Substitutions in a nanobody directed at HPr

The target is the bacterial phosphocarrier protein HPr: MRQVRLTLTNAVGLHARPAAVFVQTAARFRSNITVRNLTRGTPPVNAKAILAVLTLGAEHGHEIEIVAEGPDEEEAIATLQALVESRFGEDGG

The starting nanobody, numbered sequentially along its chain, is: QLQLVESGGGLVQAGGSMRLSCAASRNIPIFSAGWHRQAPGKQRELVAKILVFVIEYADSVKGRFTISRDNTKNTVYLQMNSLKVEDTAVYYCAARPFSGSTRYWGQGTQVTVSS

Predicted complex (target, then binder):
């Protein structure tokens, strides 16, 4: 099991395109992956389910916790952390 | 330092197809890669991007262009079908080897679509 706590620094947080990118990326891993909003105190939800992720209400400045458990848990955490820290590639366009 | 070299550009008739290639100088993982273009008198615009596993296209090229990558060759491709005169531009490859890195650019390859 691997985990990381991250602060959302992108403008819309984990909504719209950022949420879609996060979920699509999480879905490529074999591990079970959950995410929760530490700032709001939500229970963890399936990171591979877009509707579940949207219920987190995760905004700019909120802290989230990502947990991965499975054969690729280390790569999953490292990849999702890199995605969040890059602000979901928002500077690429 | 990562070096990117574009190839495959040239002259093509409208309705035709062309594949651009972008070869990286080192065999390293690529966090993001993409294609941008700049037409005369216009600003450089994103055409297509791969961010980790997620592919995005500009609206003007959706359904006609396909981005792909071959990690065994350190190469990113842009397959361009149903080309239009409006696609005429210098096409630039861009890539980041990891999330915190600067974006590296190639020198560009000219694509000219004649009517």
């Amino acid at each position: 099991m691997r985990q990381v706590r991250l602060t959302l620094t992108n403008a819309v947080g984990l909504h719209a395109r950022p949420a879609a990118v996060f979920v699509q990326t999480a879905a490529r891993f074999r591990s079970n992956i959950t995410v929760r909003n530490l700032t709001r105190g939500t229970p963890p939800v399936n990171a591979k389910a877009i509707l579940a992720v949207l219920t987190l209400g995760a905004e700019h400045g909120h802290e989230i916790e990502i947990v991965a458990e499975g054969p690729d848990e280390e790569e999953a955490i490292a990849t999702l952390q890199a995605l969040v820290e890059s602000r979901f590639g928002e500077d690429g366009g | 330092q990562l070096q990117l070299v574009e190839s495959g550009g040239g002259l093509v008739q409208a309705g035709g197809s062309m594949r651009l290639s972008c070869a990286a100088s080192r065999n390293i993982p690529i966090f993001s890669a993409g294609w941008h273009r700049q037409a005369p008198g216009k600003q450089r615009e994103l055409v297509a991007k791969i961010l980790v596993f997620v592919i995005e296209y500009a609206d003007s090229v959706k359904g006609r262009f396909t981005i792909s990558r071959d990690n065994t060759k350190n190469t990113v491709y842009l397959q361009m079908n149903s080309l239009k005169v409006e696609d005429t531009a210098v096409y630039y490859c861009a890539a980041r080897p990891f999330s915190g890195s600067t974006r590296y650019w190639g020198q560009g390859t000219q694509v000219t679509v004649s009517s």

Every structure and outcome described here comes from computation rather than measurement.

The first variant carries F53R in the nanobody's CDR2 loop, where Phe53 rests against Thr25, Arg28 and Phe29 of HPr. According to the prediction, it binds worse than the starting design, which remains the baseline. No reliable pose emerges, but arginine probably fits poorly because it trades an aromatic ring for a positive charge beside the target's Arg28.

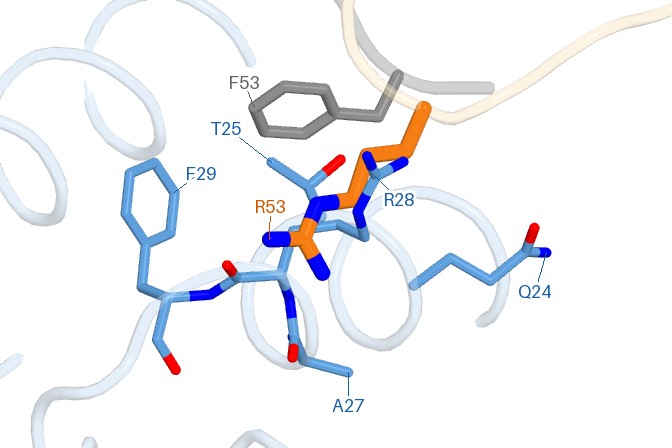
F53R laid onto the earlier pose near HPr's Thr25, Arg28 and Phe29, with the old side chain gray, the new one orange and target residues blue. In every panel, a dashed line is a polar contact in that particular model; a bond that most other predictions lack is treated as absent in the text.

The substitution V54A shortens the neighboring valine, which touches Val21 and Gln24 on a target helix. The change impairs predicted binding. Its placement is uncertain, though alanine may be too short to cover the nonpolar surface of the target's Val21.

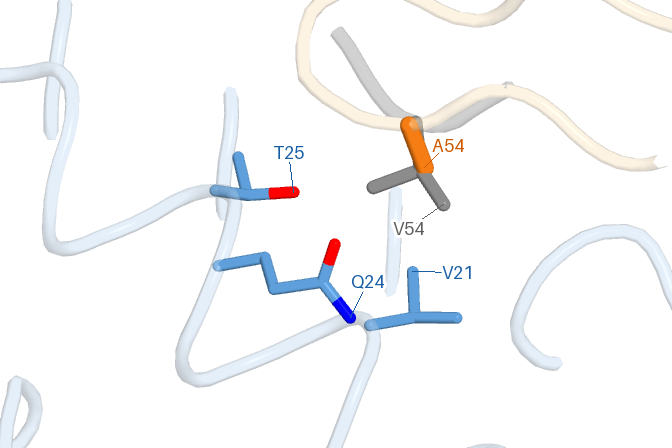
V54A laid onto the earlier pose, beside HPr's Val21, Gln24 and Thr25.

In CDR1, F31E replaces a ring that lies against the target's Ala82, Leu83 and Ser86. For this binder, the substitution is expected to hinder binding. The model settles on no dependable pose, plausibly because a carboxylate is costly to bury against a largely nonpolar patch.

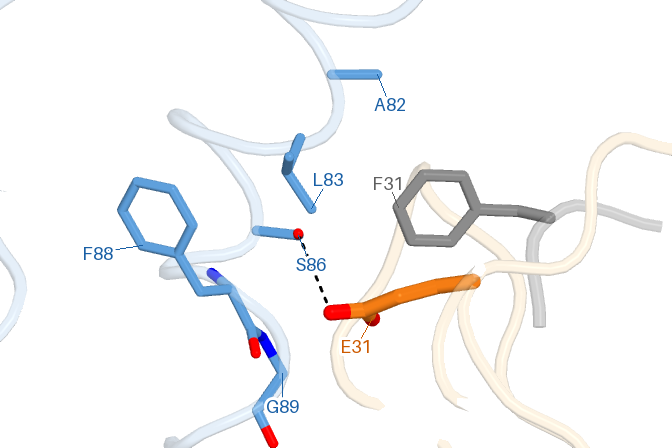
F31E with HPr's Ala82, Leu83 and Ser86.

V52L enlarges a CDR2 side chain in contact with the target's Thr79. The variant's modelled grip is looser than before. Its contacts cannot be assigned with confidence, but since both residues are hydrophobic, crowding is a likelier cause than polarity.

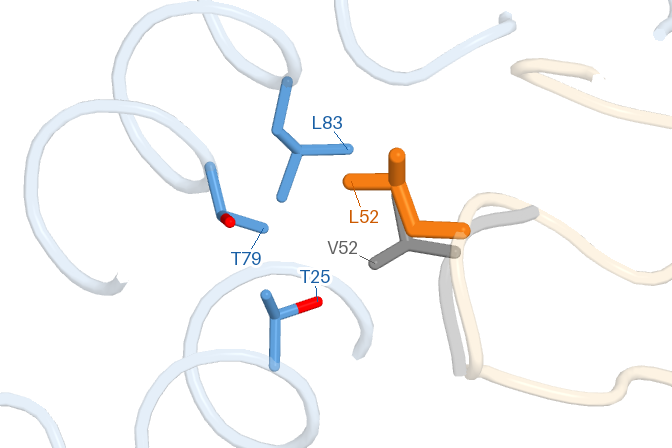
V52L with HPr's Thr25, Thr79 and Leu83.

F53Q puts a neutral amide in place of the ring that meets Thr25, Arg28 and Phe29 of HPr. Introduced into the baseline, it produces a loss in predicted binding. The pose is again unresolved. Glutamine adds no charge, so losing the ring seems costly in itself.

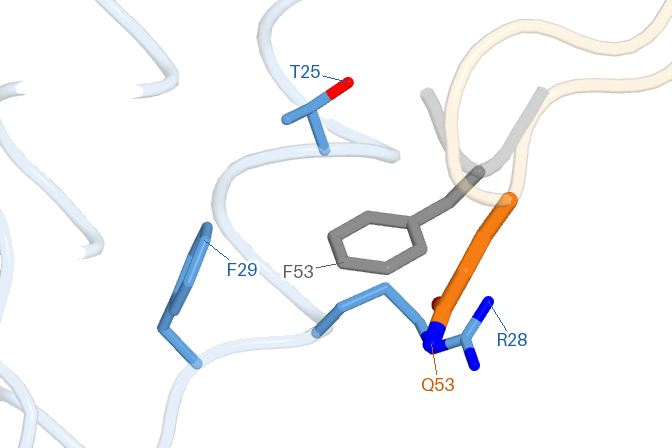
F53Q laid onto the earlier pose, beside HPr's Thr25, Arg28 and Phe29.

V52A trims the valine that sits against the target's Thr79. The prediction has this variant binding far better than the baseline, and the substitution is carried forward. Ala52 only grazes Thr25 and Thr79 of HPr, while contacts change elsewhere. The binder's Leu51 reaches the target's Gly89, and its Arg96 meets the target's Ser86 and hydrogen-bonds to the Gly93 backbone. The binder's Phe31 and Ser99 leave the target's Ser86 and Ala82, respectively. Together with the leucine result, this suggests a tight spot where a small residue lets the surrounding loops settle.

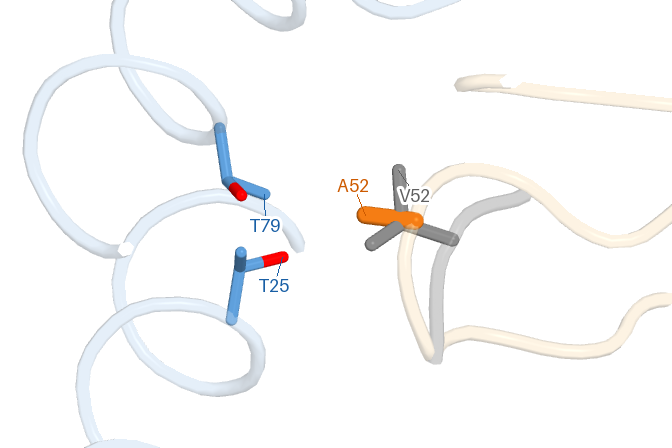
V52A with HPr's Thr25 and Thr79.

E56G removes the CDR2 carboxylate that forms a salt bridge with the target's Arg17. The change severely impairs computed binding. Glycine makes no lasting contact, and the binder's Arg103 loses a hydrogen bond to the backbone of the target's Gly92. The charge pair probably anchors this edge of the interface, although glycine's flexibility could add to the cost.

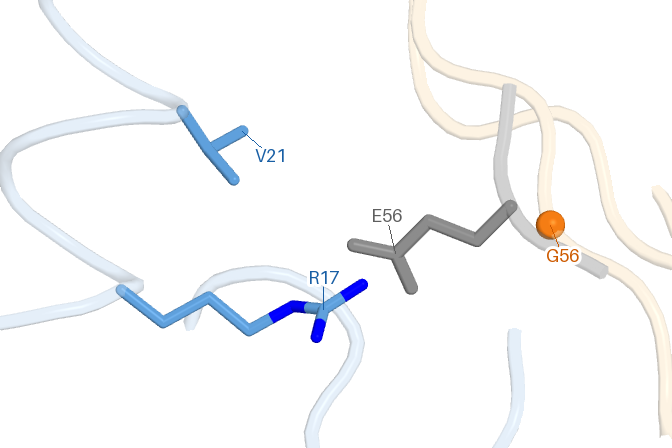
E56G with HPr's Arg17 and Val21.

F53Y adds a hydroxyl to the ring lodged against the target's Thr25, Arg28 and Phe29. For this binder, the addition is predicted to hinder binding greatly. Tyrosine keeps the latter two contacts and hydrogen-bonds to HPr's Glu75, but gives up Thr25, and the binder's Arg96 parts from the target's Ser86. Accommodating the hydroxyl apparently costs more in packing than the new bond repays.

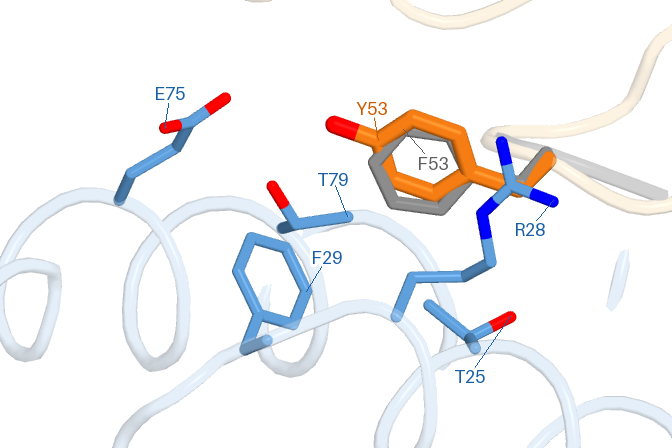
F53Y with HPr's Thr25, Arg28, Phe29 and Glu75.

F31T places a small, polar side chain where the baseline's phenylalanine now covers Thr79, Ala82 and Leu83 of HPr. The variant's predicted grip is far looser than before. No trustworthy pose results. As neutral threonine and charged glutamate both fall short, this helical patch seems to need a broad hydrophobic partner.

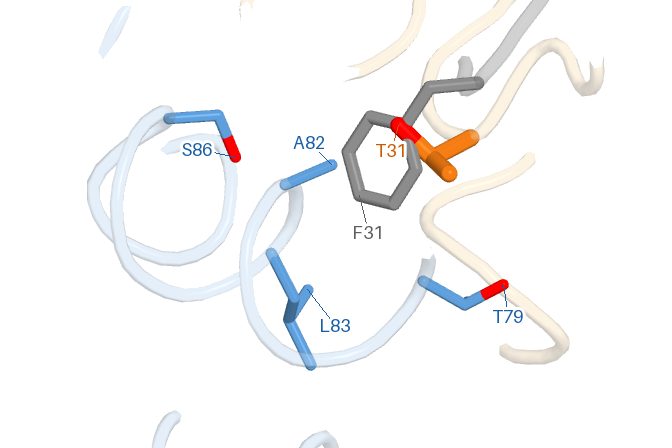
F31T with HPr's Thr79, Ala82, Leu83 and Ser86.

K49Q replaces a CDR2 lysine that hydrogen-bonds to the backbone of the target's Gly89 and lies near its positively charged Arg17. Introduced into the baseline, it produces a gain in modelled binding and is retained alongside V52A. Glutamine keeps that bond, adds another to the backbone of HPr's Gly93, and lies against both Gly92 and Gly93. The target's Gly92 also gains contact with the binder's framework residue Leu46, while losing a hydrogen bond to the binder's His36. The likely benefit is relief of charge repulsion by an amide that can still pair with exposed backbone.

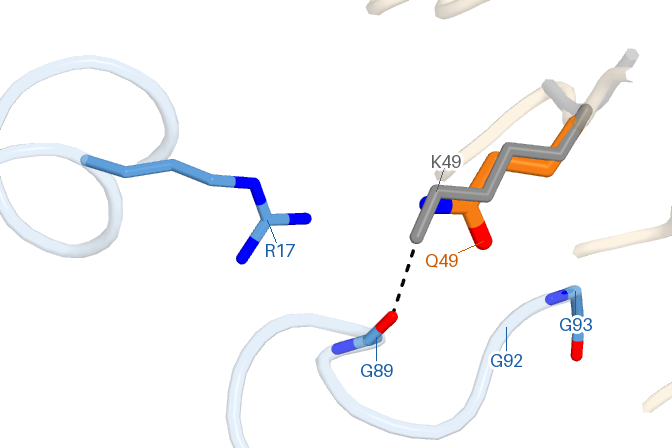
K49Q with HPr's Arg17, Gly89, Gly92 and Gly93.

In CDR3, F98I exchanges a ring touching the target's Ala78 and Thr79 for a branched aliphatic group. According to the prediction, the variant binds about as well as the baseline, which keeps Phe98. Isoleucine touches the same residues. The binder's Phe31 gains contact with HPr's Thr79, while the binder's Ser32 and Arg96 lose hydrogen bonds to HPr's Gly93. Hydrophobic bulk appears sufficient here, with or without a ring.

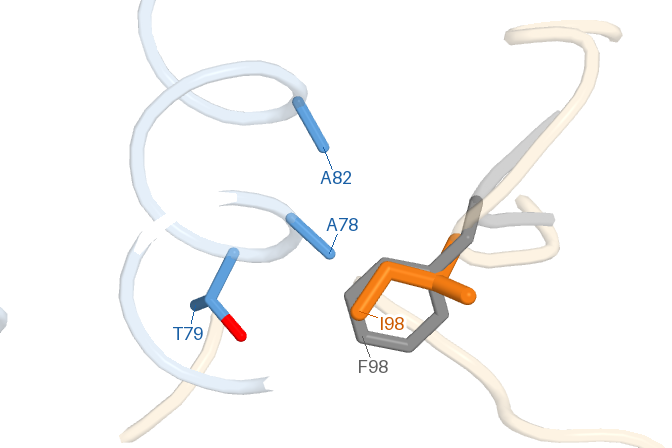
F98I with HPr's Ala78, Thr79 and Ala82.

Q49T shortens the side chain that bonds to the backbone of the target's Gly89 and Gly93 and lies along its Gly92 and Gly93. This sharply impairs predicted binding. Threonine merely brushes those last two glycines. The binder's His36 regains its bond to HPr's Gly92, but the binder's Ser32 loses its bond to HPr's Gly93. Neutrality alone seems insufficient, and the position probably needs glutamine's reach as well.

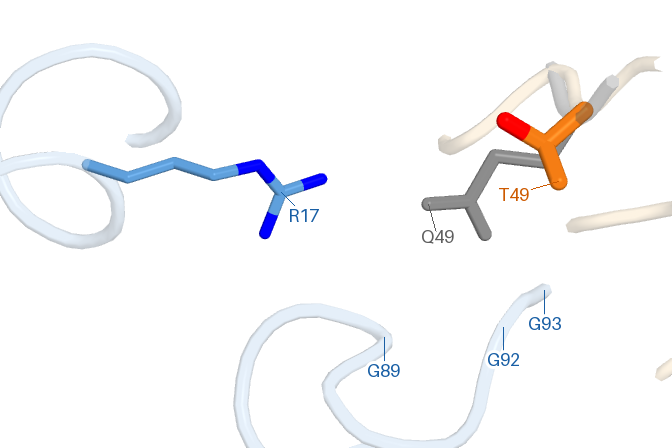
Q49T with HPr's Arg17, Gly89, Gly92 and Gly93.

R96S cuts back a CDR3 arginine that leans on the target's Ser86 and hydrogen-bonds to its Gly92 and Gly93 backbone. In this binder, the substitution is expected to hinder binding severely. Serine finds no stable contact, and the binder's Ser32, Leu46 and Gln49 each lose an interaction with the target's glycine-rich tail. The long arginine may hold that flexible segment in place for the others.

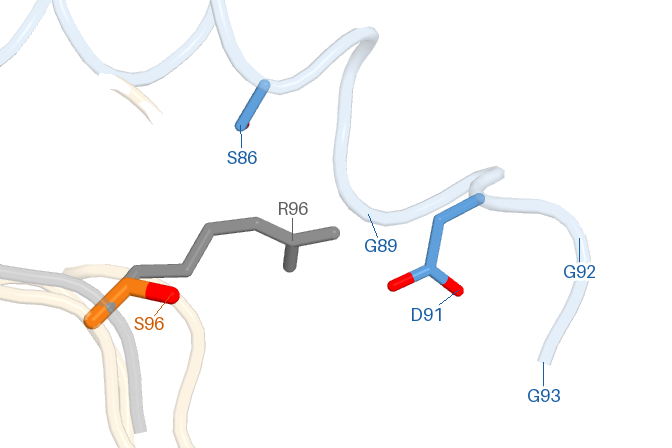
R96S with HPr's Ser86, Asp91, Gly92 and Gly93.

A33F introduces a large ring in CDR1, where alanine makes only glancing contact with the target's Gly93. The variant's computed grip is tighter than before, and it becomes the baseline. Phenylalanine likewise only skims that glycine. The binder's Ser32 and Arg96 lose their hydrogen bonds to it, and the binder's Leu51 leaves HPr's Phe88. These contacts do not explain the gain.

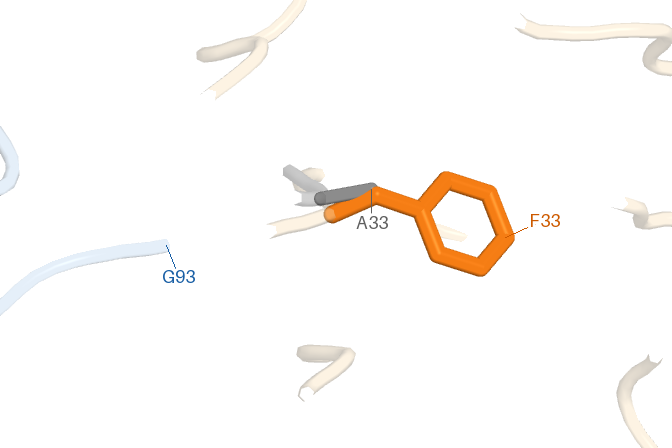
A33F with HPr's Gly93.

F53V sets a short, branched side chain in place of the ring against the target's Thr25, Arg28 and Phe29. Introduced into the baseline, it produces a large loss in predicted binding. The pose shifts, a backbone hydrogen bond with HPr's Glu75 replaces the former packing, and the binder's Ser32, Leu46 and Gln49 lose interactions with the tail. Hydrophobicity without phenylalanine's size and shape appears inadequate.

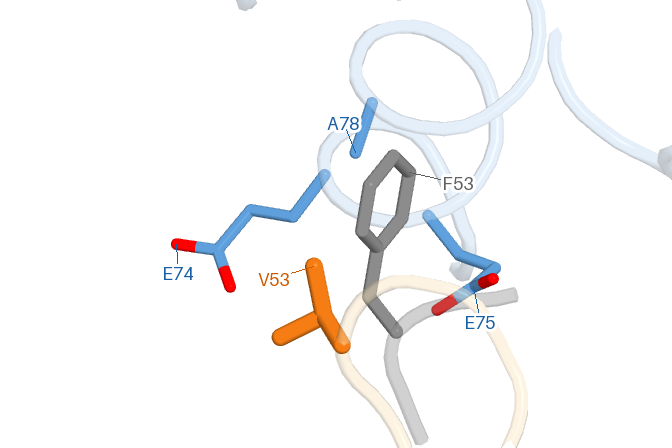
F53V with the old binder laid onto the new pose, beside HPr's Glu74, Glu75 and Ala78.

V54T swaps a methyl group for a hydroxyl on the valine touching the target's Val21. The variant is predicted to bind far worse than the baseline. Its pose is unreliable, but threonine nearly matches valine in shape, which points to polarity as the cause. Both this and the alanine result suggest a need for full nonpolar cover.

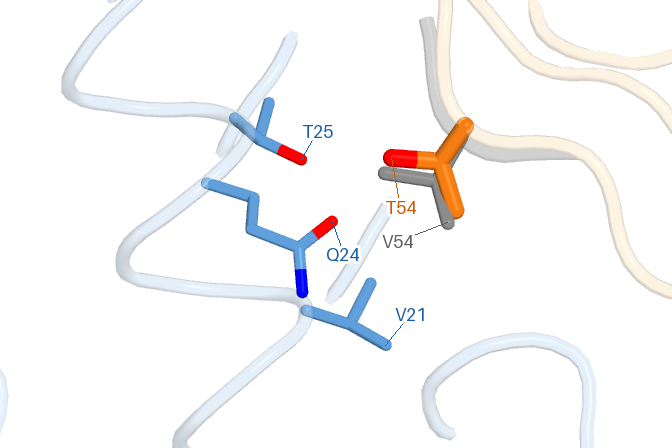
V54T laid onto the earlier pose, beside HPr's Val21, Gln24 and Thr25.

The best design of the series combines A33F, K49Q and V52A. It has a confidently modelled interface and is predicted to bind far better than the starting nanobody. Its sequence is: QLQLVESGGGLVQAGGSMRLSCAASRNIPIFSFGWHRQAPGKQRELVAQILAFVIEYADSVKGRFTISRDNTKNTVYLQMNSLKVEDTAVYYCAARPFSGSTRYWGQGTQVTVSS

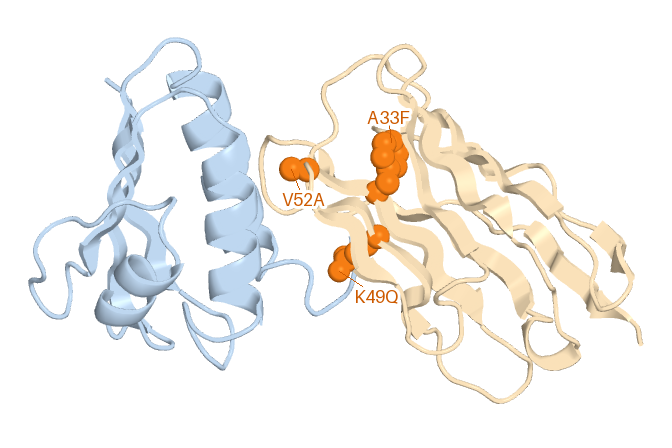
The final complex, with HPr pale blue, the nanobody pale orange and the side chains that differ from the start as orange spheres.

Against the helices of HPr, the predictions favor well-fitted nonpolar side chains. The binder's Phe53 covers the target's Thr25, Arg28 and Phe29, and outperforms every replacement tried, even tyrosine. The binder's Phe31 covers the target's Thr79, Ala82 and Leu83, and its Val54 meets the target's Val21. Binder position 52 does best when small, while position 98 accepts either phenylalanine or isoleucine. Phenylalanine is preferred to alanine at binder position 33, for reasons that remain unclear.

For the polar part of the site, the predictions favor an acidic residue at binder position 56, opposite the target's Arg17, and long hydrogen-bonding side chains, the binder's Gln49 and Arg96, that reach the backbone of the glycine-rich tail. They argue against positive charge near the target's Arg17 or Arg28, polar groups on the hydrophobic patches, extra bulk at binder position 52, and shortening the side chains that hold the salt bridge and the tail.